The starting design was a 92-residue minibinder that laid two helices against a bacterial carboxymuconolactone decarboxylase-like domain-containing protein. All structures and changes in binding described here were computed, not measured.

Target sequence: MTESKKSGVDVRRQVMGDAFVDRALGNATEFTQPLQDFVNEHAWGGVWNREGLPLKTRSLITLAALTALKCPQELKGHVRGALNNGCTVDEIREALLHCAVYAGVPAAIDAFRAAQEVIDSYEKS

Starting binder: PIIPLNVDLDALDLDELEREEAALMRRFEPLLRPAFAVVQYYDAKIDAGDDGPENRMKLEQAMFHYDRIAREAREYREQFERARARARARAQ

Predicted structure:
Amino acid sequence: MTESKKSGVDVRRQVMGDAFVDRALGNATEFTQPLQDFVNEHAWGGVWNREGLPLKTRSLITLAALTALKCPQELKGHVRGALNNGCTVDEIREALLHCAVYAGVPAAIDAFRAAQEVIDSYEKS
Amino acid sequence: PIIPLNVDLDALDLDELEREEAALMRRFEPLLRPAFAVVQYYDAKIDAGDDGPENRMKLEQAMFHYDRIAREAREYREQFERARARARARAQ
């Protein structure tokens, strides 16, 4: 019997963690709810849910994109997600270092600083 | 595991599975509720402008702590769902 695909929210919990999702859903307002719905359906349900890449690989790609876009707050959430997905600290380091070559050293420095905060907390938890 | 499950789920019928899952989730509740309250506490401090490195670190630690508990509970719910599917198949 074939297992049903997980919902977008379920994939989001698996990747980003239950605390992240519960905060996002609990903090949603009438104004922001359509964005939450769009993200859960199309990003998590549509792209992350595809079998073509492992979730940990998708996390590393996402870290690279957020580094290039200079979105350190979103990057922090996805560093947590990468760790939850089984990425090692070494793998995260390598992905961010790769960005220094292709997205620029200042963006990579900002990304390393943000990631360090999450990694320090992960290692103490 | 934080809360060990010491029962063979395939030995249970649908009514027993429902009761066992409910009892197990009730055991998670007193761990989940306070853990998330700590997340909310530090989230609120940061939103109010008290956003120094210590409070940010404490928020992240609280989130990891909650996630460990919540993930285990969610994995058990998935196990029970699969066990219910197998039990339904046996009843046909």
């Amino acid at each position: 019997m074939t297992e049903s695909k997980k919902s977008g929210v379920d994939v989001r919990r698996q990747v980003m963690g239950d605390a992240f999702v519960d905060r996002a859903l609990g903090n949603a307002t009438e104004f922001t709810q359509p964005l939450q719905d769009f993200v859960n359906e199309h990003a998590w349900g549509g792209v992350w849910n595809r079998e073509g890449l492992p979730l940990k690989t998708r996390s590393l790609i996402t870290l690279a994109a957020l580094t290039a876009l200079k979105c350190p707050q979103e990057l922090k959430g996805h560093v947590r997600g990468a760790l939850n997905n089984g990425c090692t600290v070494d793998e995260i380091r390598e992905a961010l270092l790769h960005c220094a070559v292709y997205a620029g050293v200042p963006a990579a420095i900002d990304a390393f600083r943000a990631a360090q905060e999450v990694i320090d907390s992960y290692e103490k938890s | 595991p934080i809360i060990p499950l010491n029962v063979d789920l395939d030995a249970l019928d649908l009514d027993e599975l429902e009761r066992e899952e409910a009892a197990l989730m009730r055991r998670f509740e007193p761990l989940l509720r306070p853990a998330f309250a700590v997340v909310q506490y530090y989230d609120a401090k940061i939103d109010a402008g008290d956003d120094g490195p210590e409070n940010r670190m404490k928020l992240e630690q609280a989130m990891f702590h909650y996630d460990r508990i919540a993930r285990e509970a969610r994995e058990y719910r998935e196990q029970f769902e699969r066990a219910r599917a197998r039990a339904r198949a046996r009843a046909q």

The binder's first helix met target D22 and R23 through F36, V39 and D43. Its second helix did most of the touching. R56 and E60 formed salt bridges with target E117 and R80, M63 and F64 supplied nonpolar contact around R80, and Y66, D67, A70 and R74 lined the target stretch from G17 to D22.

The first candidate combined R56Q, F64Y and Y66H, and was predicted to underperform the start by a wide margin. It could not be placed reliably on the target. The replacements removed the charge that paired with target E117 and altered two aromatic contacts, but their effects could not be separated.

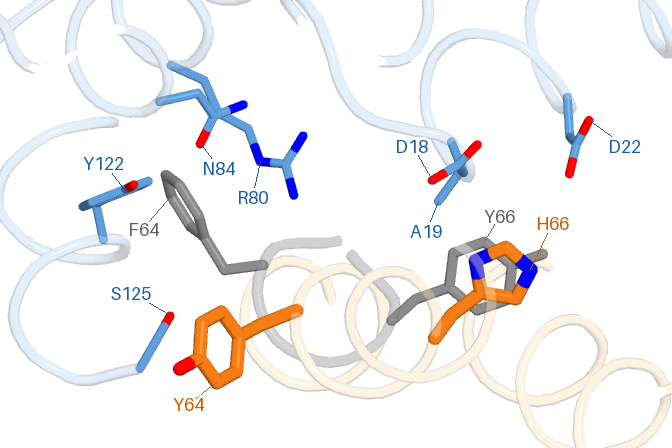
F64Y and Y66H near target D18, D22, R80 and Y122, with old side chains gray, new ones orange and target residues blue. These views use one predicted model apiece and draw its polar contacts as dashes; the discussion ignores those that don't recur across predictions.

Between the start and a candidate with R56K and D67N, the model favored neither. Lysine lost the salt bridge to target E117. Asparagine kept the hydrogen bonds to the backbone of target D18 and A19 while removing a negative charge beside D18. A loss and a gain may have cancelled, and the start remained the current lead.

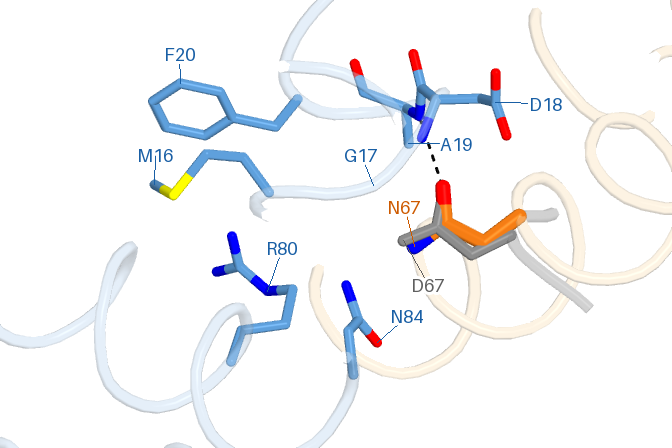
D67N with target G17, D18, A19 and R80.

Together, D43W, M57N and R82K strengthened predicted binding. Position 43 traded its salt bridge with target R23 for a broad ring against A19 and R23, while binder D47 took over the charge pairing. N57 kept a backbone hydrogen bond to target S121, and K82 formed a salt bridge with target E3. All three were carried into the new lead.

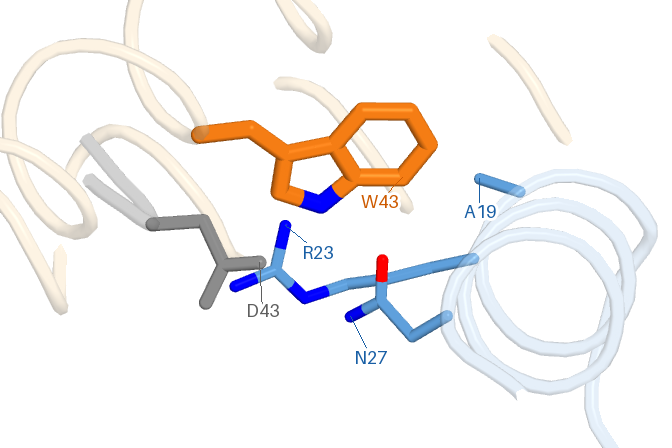
D43W with target A19, R23 and N27.

The combination of E60D, F64V and Y66S was a large loss for predicted binding. Each side chain became smaller. D60 no longer paired with target R80, V64 touched only Y122 and S125 where phenylalanine had reached across R80, L83 and V118, and S66 lost hold of D18 and A19. The second helix probably gave up too much contact at once.

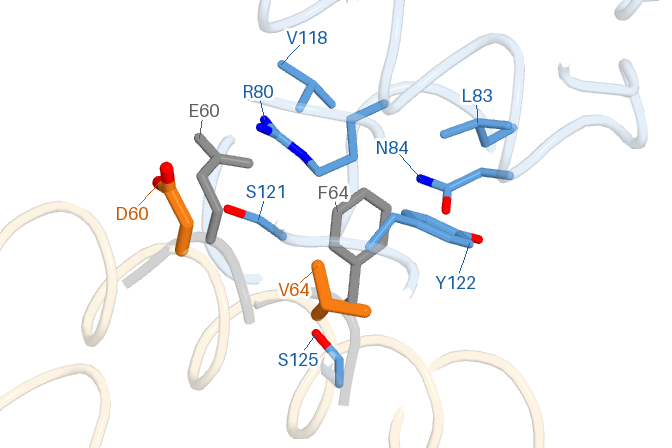
F64V and E60D near target R80, V118, S121 and Y122.

For W43L with K82Y, the model returned severely impaired binding. Leucine still touched target R23 but missed A19, and tyrosine made no lasting contact in place of lysine's salt bridge to E3. Either loss could have contributed.

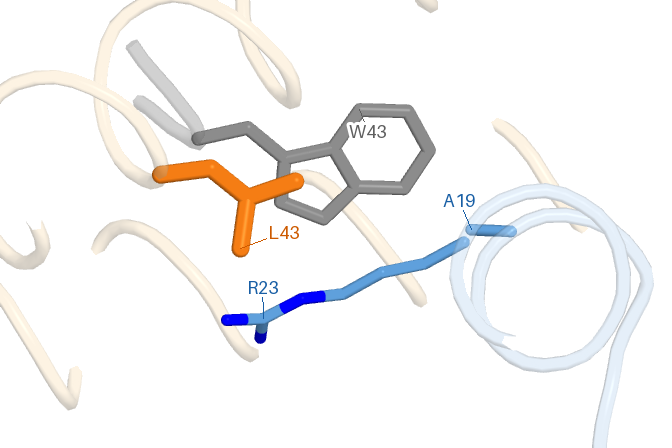
W43L with target A19 and R23.

Changing to R74E and K82M hurt predicted binding badly. Arginine had rested against target R13 and paired with D18, whereas glutamate, which an aspartate would be expected to repel, found no stable partner. M82 also dropped the link to target E3, so the charge reversal could not be blamed alone.

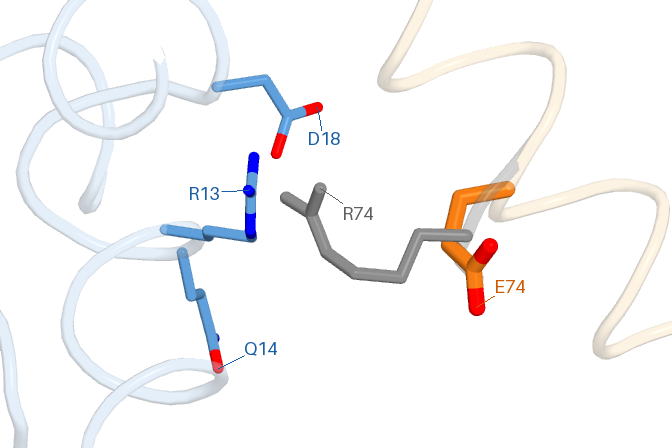
R74E with target R13, Q14 and D18.

A candidate carrying F36L and R74F fell far short of the current lead in the predictions, and its position on the target was uncertain. F36 had only grazed target D22, which made the loss of R74's salt bridge to D18 the likelier cause, though that was not tested separately.

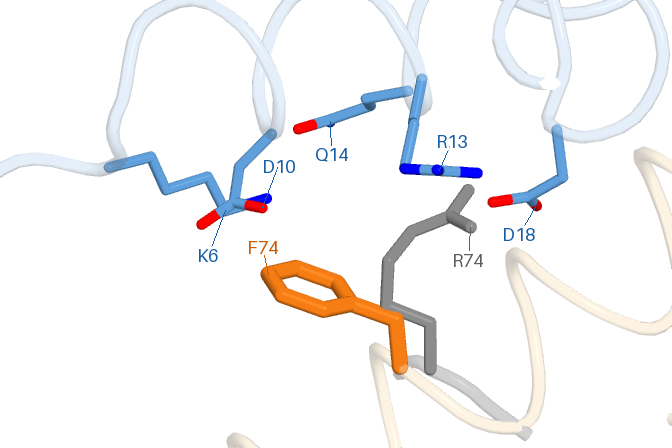
R74F, laid onto the earlier design's pose, near target R13, Q14 and D18.

Between the current lead and the single reversion W43D, the better predicted binder was the lead. Aspartate regained its salt bridge with target R23, but the ring's contact with A19 and R23 disappeared, as did binder D47's pairing with R23. This isolated a benefit of tryptophan, plausibly because it covered the arginine while leaving the charge to a neighbor.

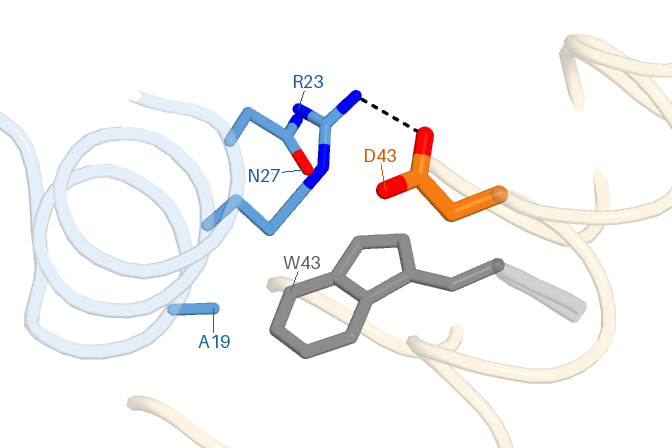
W43D with target A19, R23 and N27.

E60K with M63K sharply weakened predicted binding, leaving no trustworthy arrangement of the complex. E60 had paired with target R80, and M63 had nestled against A19, F20 and R80. Putting positive charges near that arginine, one on a largely nonpolar patch, was probably unfavorable.

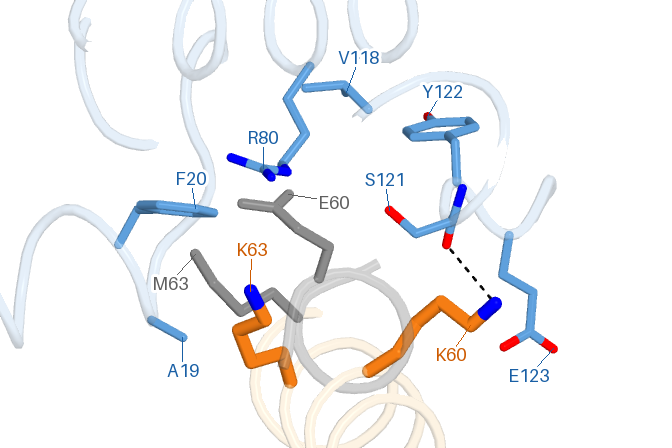
M63K and E60K near target A19, F20, R80 and S121.

E60H alone was a gain for predicted binding. Histidine gave up the salt bridge to target R80, but hydrogen-bonded to E117 and lay against E117, V118 and S121. Binder R56 also recovered its salt bridge with E117. A polar ring seemed to suit this spot better than an acid, and the candidate became the current lead.

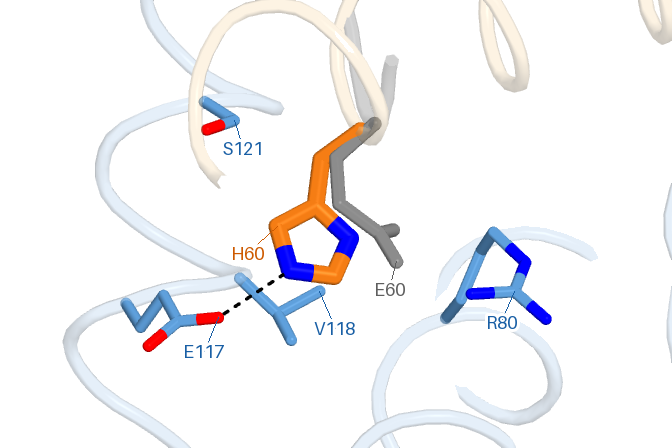
E60H with target R80, E117, V118 and S121.

With Q61I, modelled binding was essentially unaltered. Isoleucine kept glutamine's contacts with target S121 and K124 and added S125, while binder N57 lost a hydrogen bond to S121. The trade appeared even, and Q61 stayed.

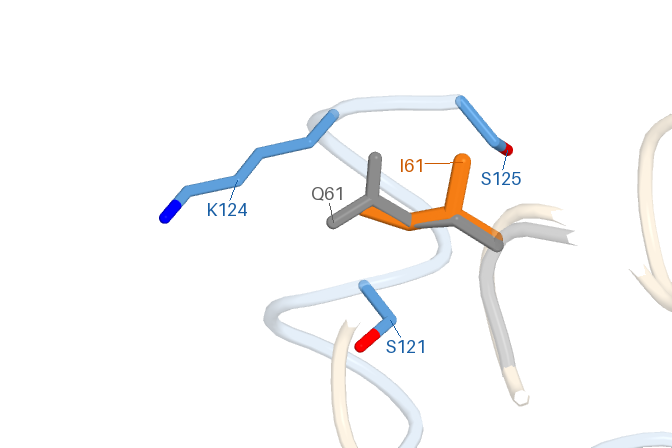
Q61I with target S121, K124 and S125.

The set of D47L, M63I and D67N did great harm to predicted binding and yielded no dependable placement. Leucine could not replace D47's salt bridge with target R23, and branched isoleucine may have fitted poorly where flexible methionine met A19, F20 and R80. D67N had been tolerated in an earlier pairing, making the other two the stronger suspects.

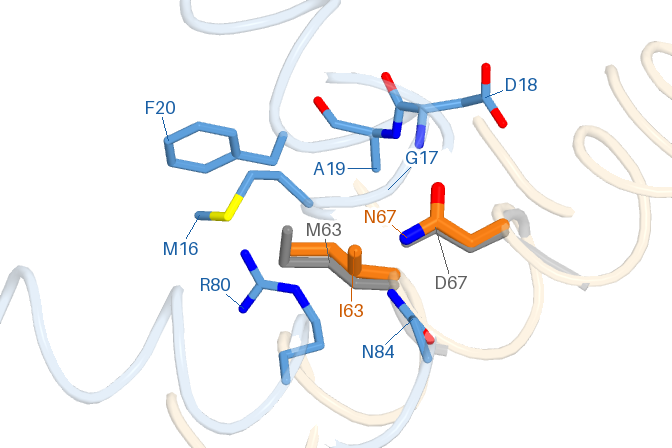
D67N and M63I, laid onto the earlier design's pose, near target D18, A19, F20 and R80.

A candidate with W43G, D67I and R74Y was computed to perform far below the current lead, with its binding geometry unresolved. Glycine removed the ring over target R23, isoleucine's side chain could not hydrogen-bond to the backbone of D18 and A19, and tyrosine lacked the charge to pair with D18. Any of these might have mattered.

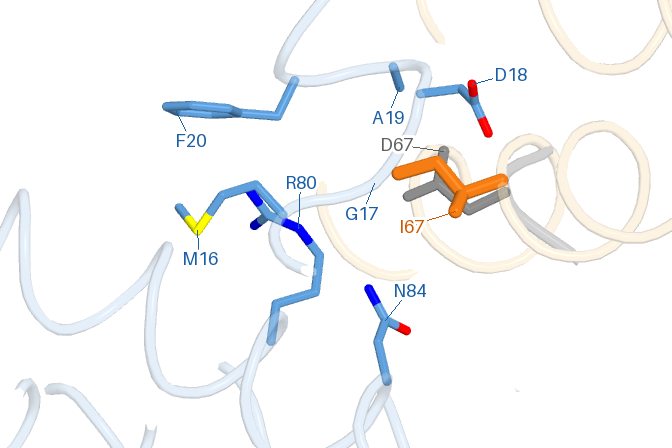
D67I, laid onto the earlier design's pose, near target G17, D18 and A19.

Between the current lead and A85K, the predictions showed no clear preference. Alanine had made no consistent contact, and lysine merely brushed target S4. The position seemed too peripheral to matter much, and the replacement was not kept.

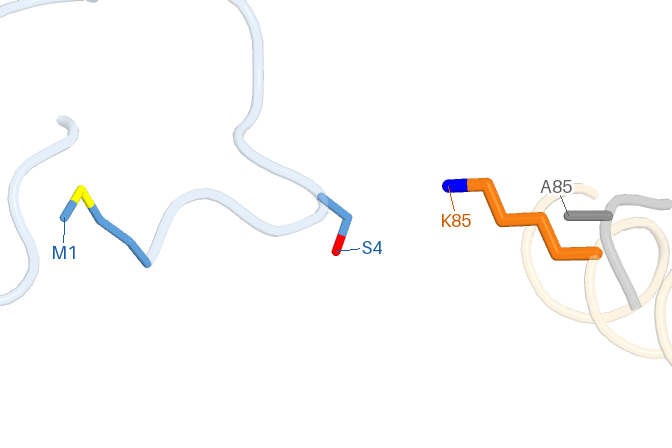
A85K with target M1 and S4.

N57D with F64E strengthened predicted binding. D57 kept a hydrogen bond to target S121 and added contact and a salt bridge with K124. E64 gave up phenylalanine's contacts with R80, V118, S121 and Y122, only skimming R80 and S125. Binder W43 meanwhile shifted from target A19 to F20. The new salt bridge may have helped, but the contacts did not explain why losing the ring was affordable. Both replacements entered the lead.

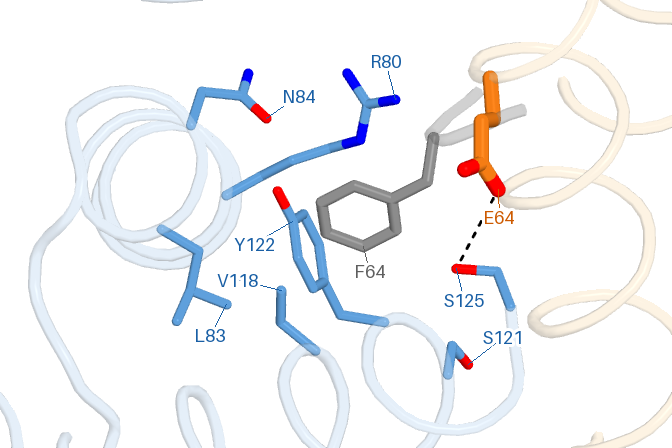
F64E near target R80, V118, S121, Y122 and S125.

On this background, W43D was again a loss for predicted binding. A salt bridge to target R23 replaced the ring's contact with F20 and R23, supporting the inference that broad coverage was worth more here than charge. Tryptophan stayed.

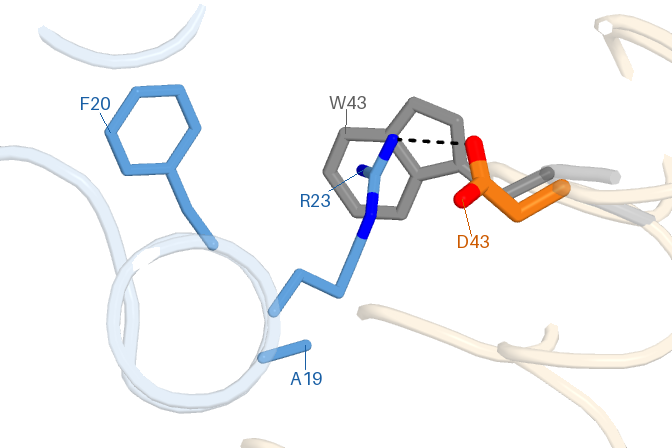
W43D with target A19, F20 and R23.

The best design overall was therefore the candidate that introduced N57D and F64E. It differed from the start by D43W, M57D, E60H, F64E and R82K, and was predicted to bind far better, with a confidently modelled interface.

Final binder: PIIPLNVDLDALDLDELEREEAALMRRFEPLLRPAFAVVQYYWAKIDAGDDGPENRDKLHQAMEHYDRIAREAREYREQFEKARARARARAQ

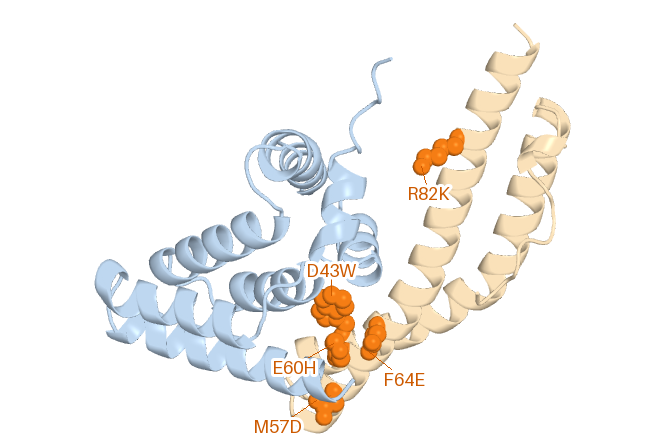
The final complex, with the target pale blue, the binder pale orange and side chains that differ from the start as orange spheres.

For this target, the predictions favored tryptophan at binder position 43, covering target F20 and R23, with an acid at 47 to pair with R23. They also favored histidine at 60, which ended up against target S121 and Y122 and hydrogen-bonded to S125. Around it, the best design used R56 to pair with target E117 and D57 to pair with K124. Position 64 did not need an aromatic ring, at least when D57 was present.

The remaining contacts rested on less direct evidence, since these positions were only changed in groups. The predictions favored keeping flexible, nonpolar M63 against target A19, F20 and R80, aromatic Y66 hydrogen-bonded to D22, a small polar side chain at 67 for the backbone of D18 and A19, and positive R74 opposite D18. They argued against swapping W43 for an acid, crowding target R80 with lysines, removing the charge at 74, or shrinking several interface side chains at once.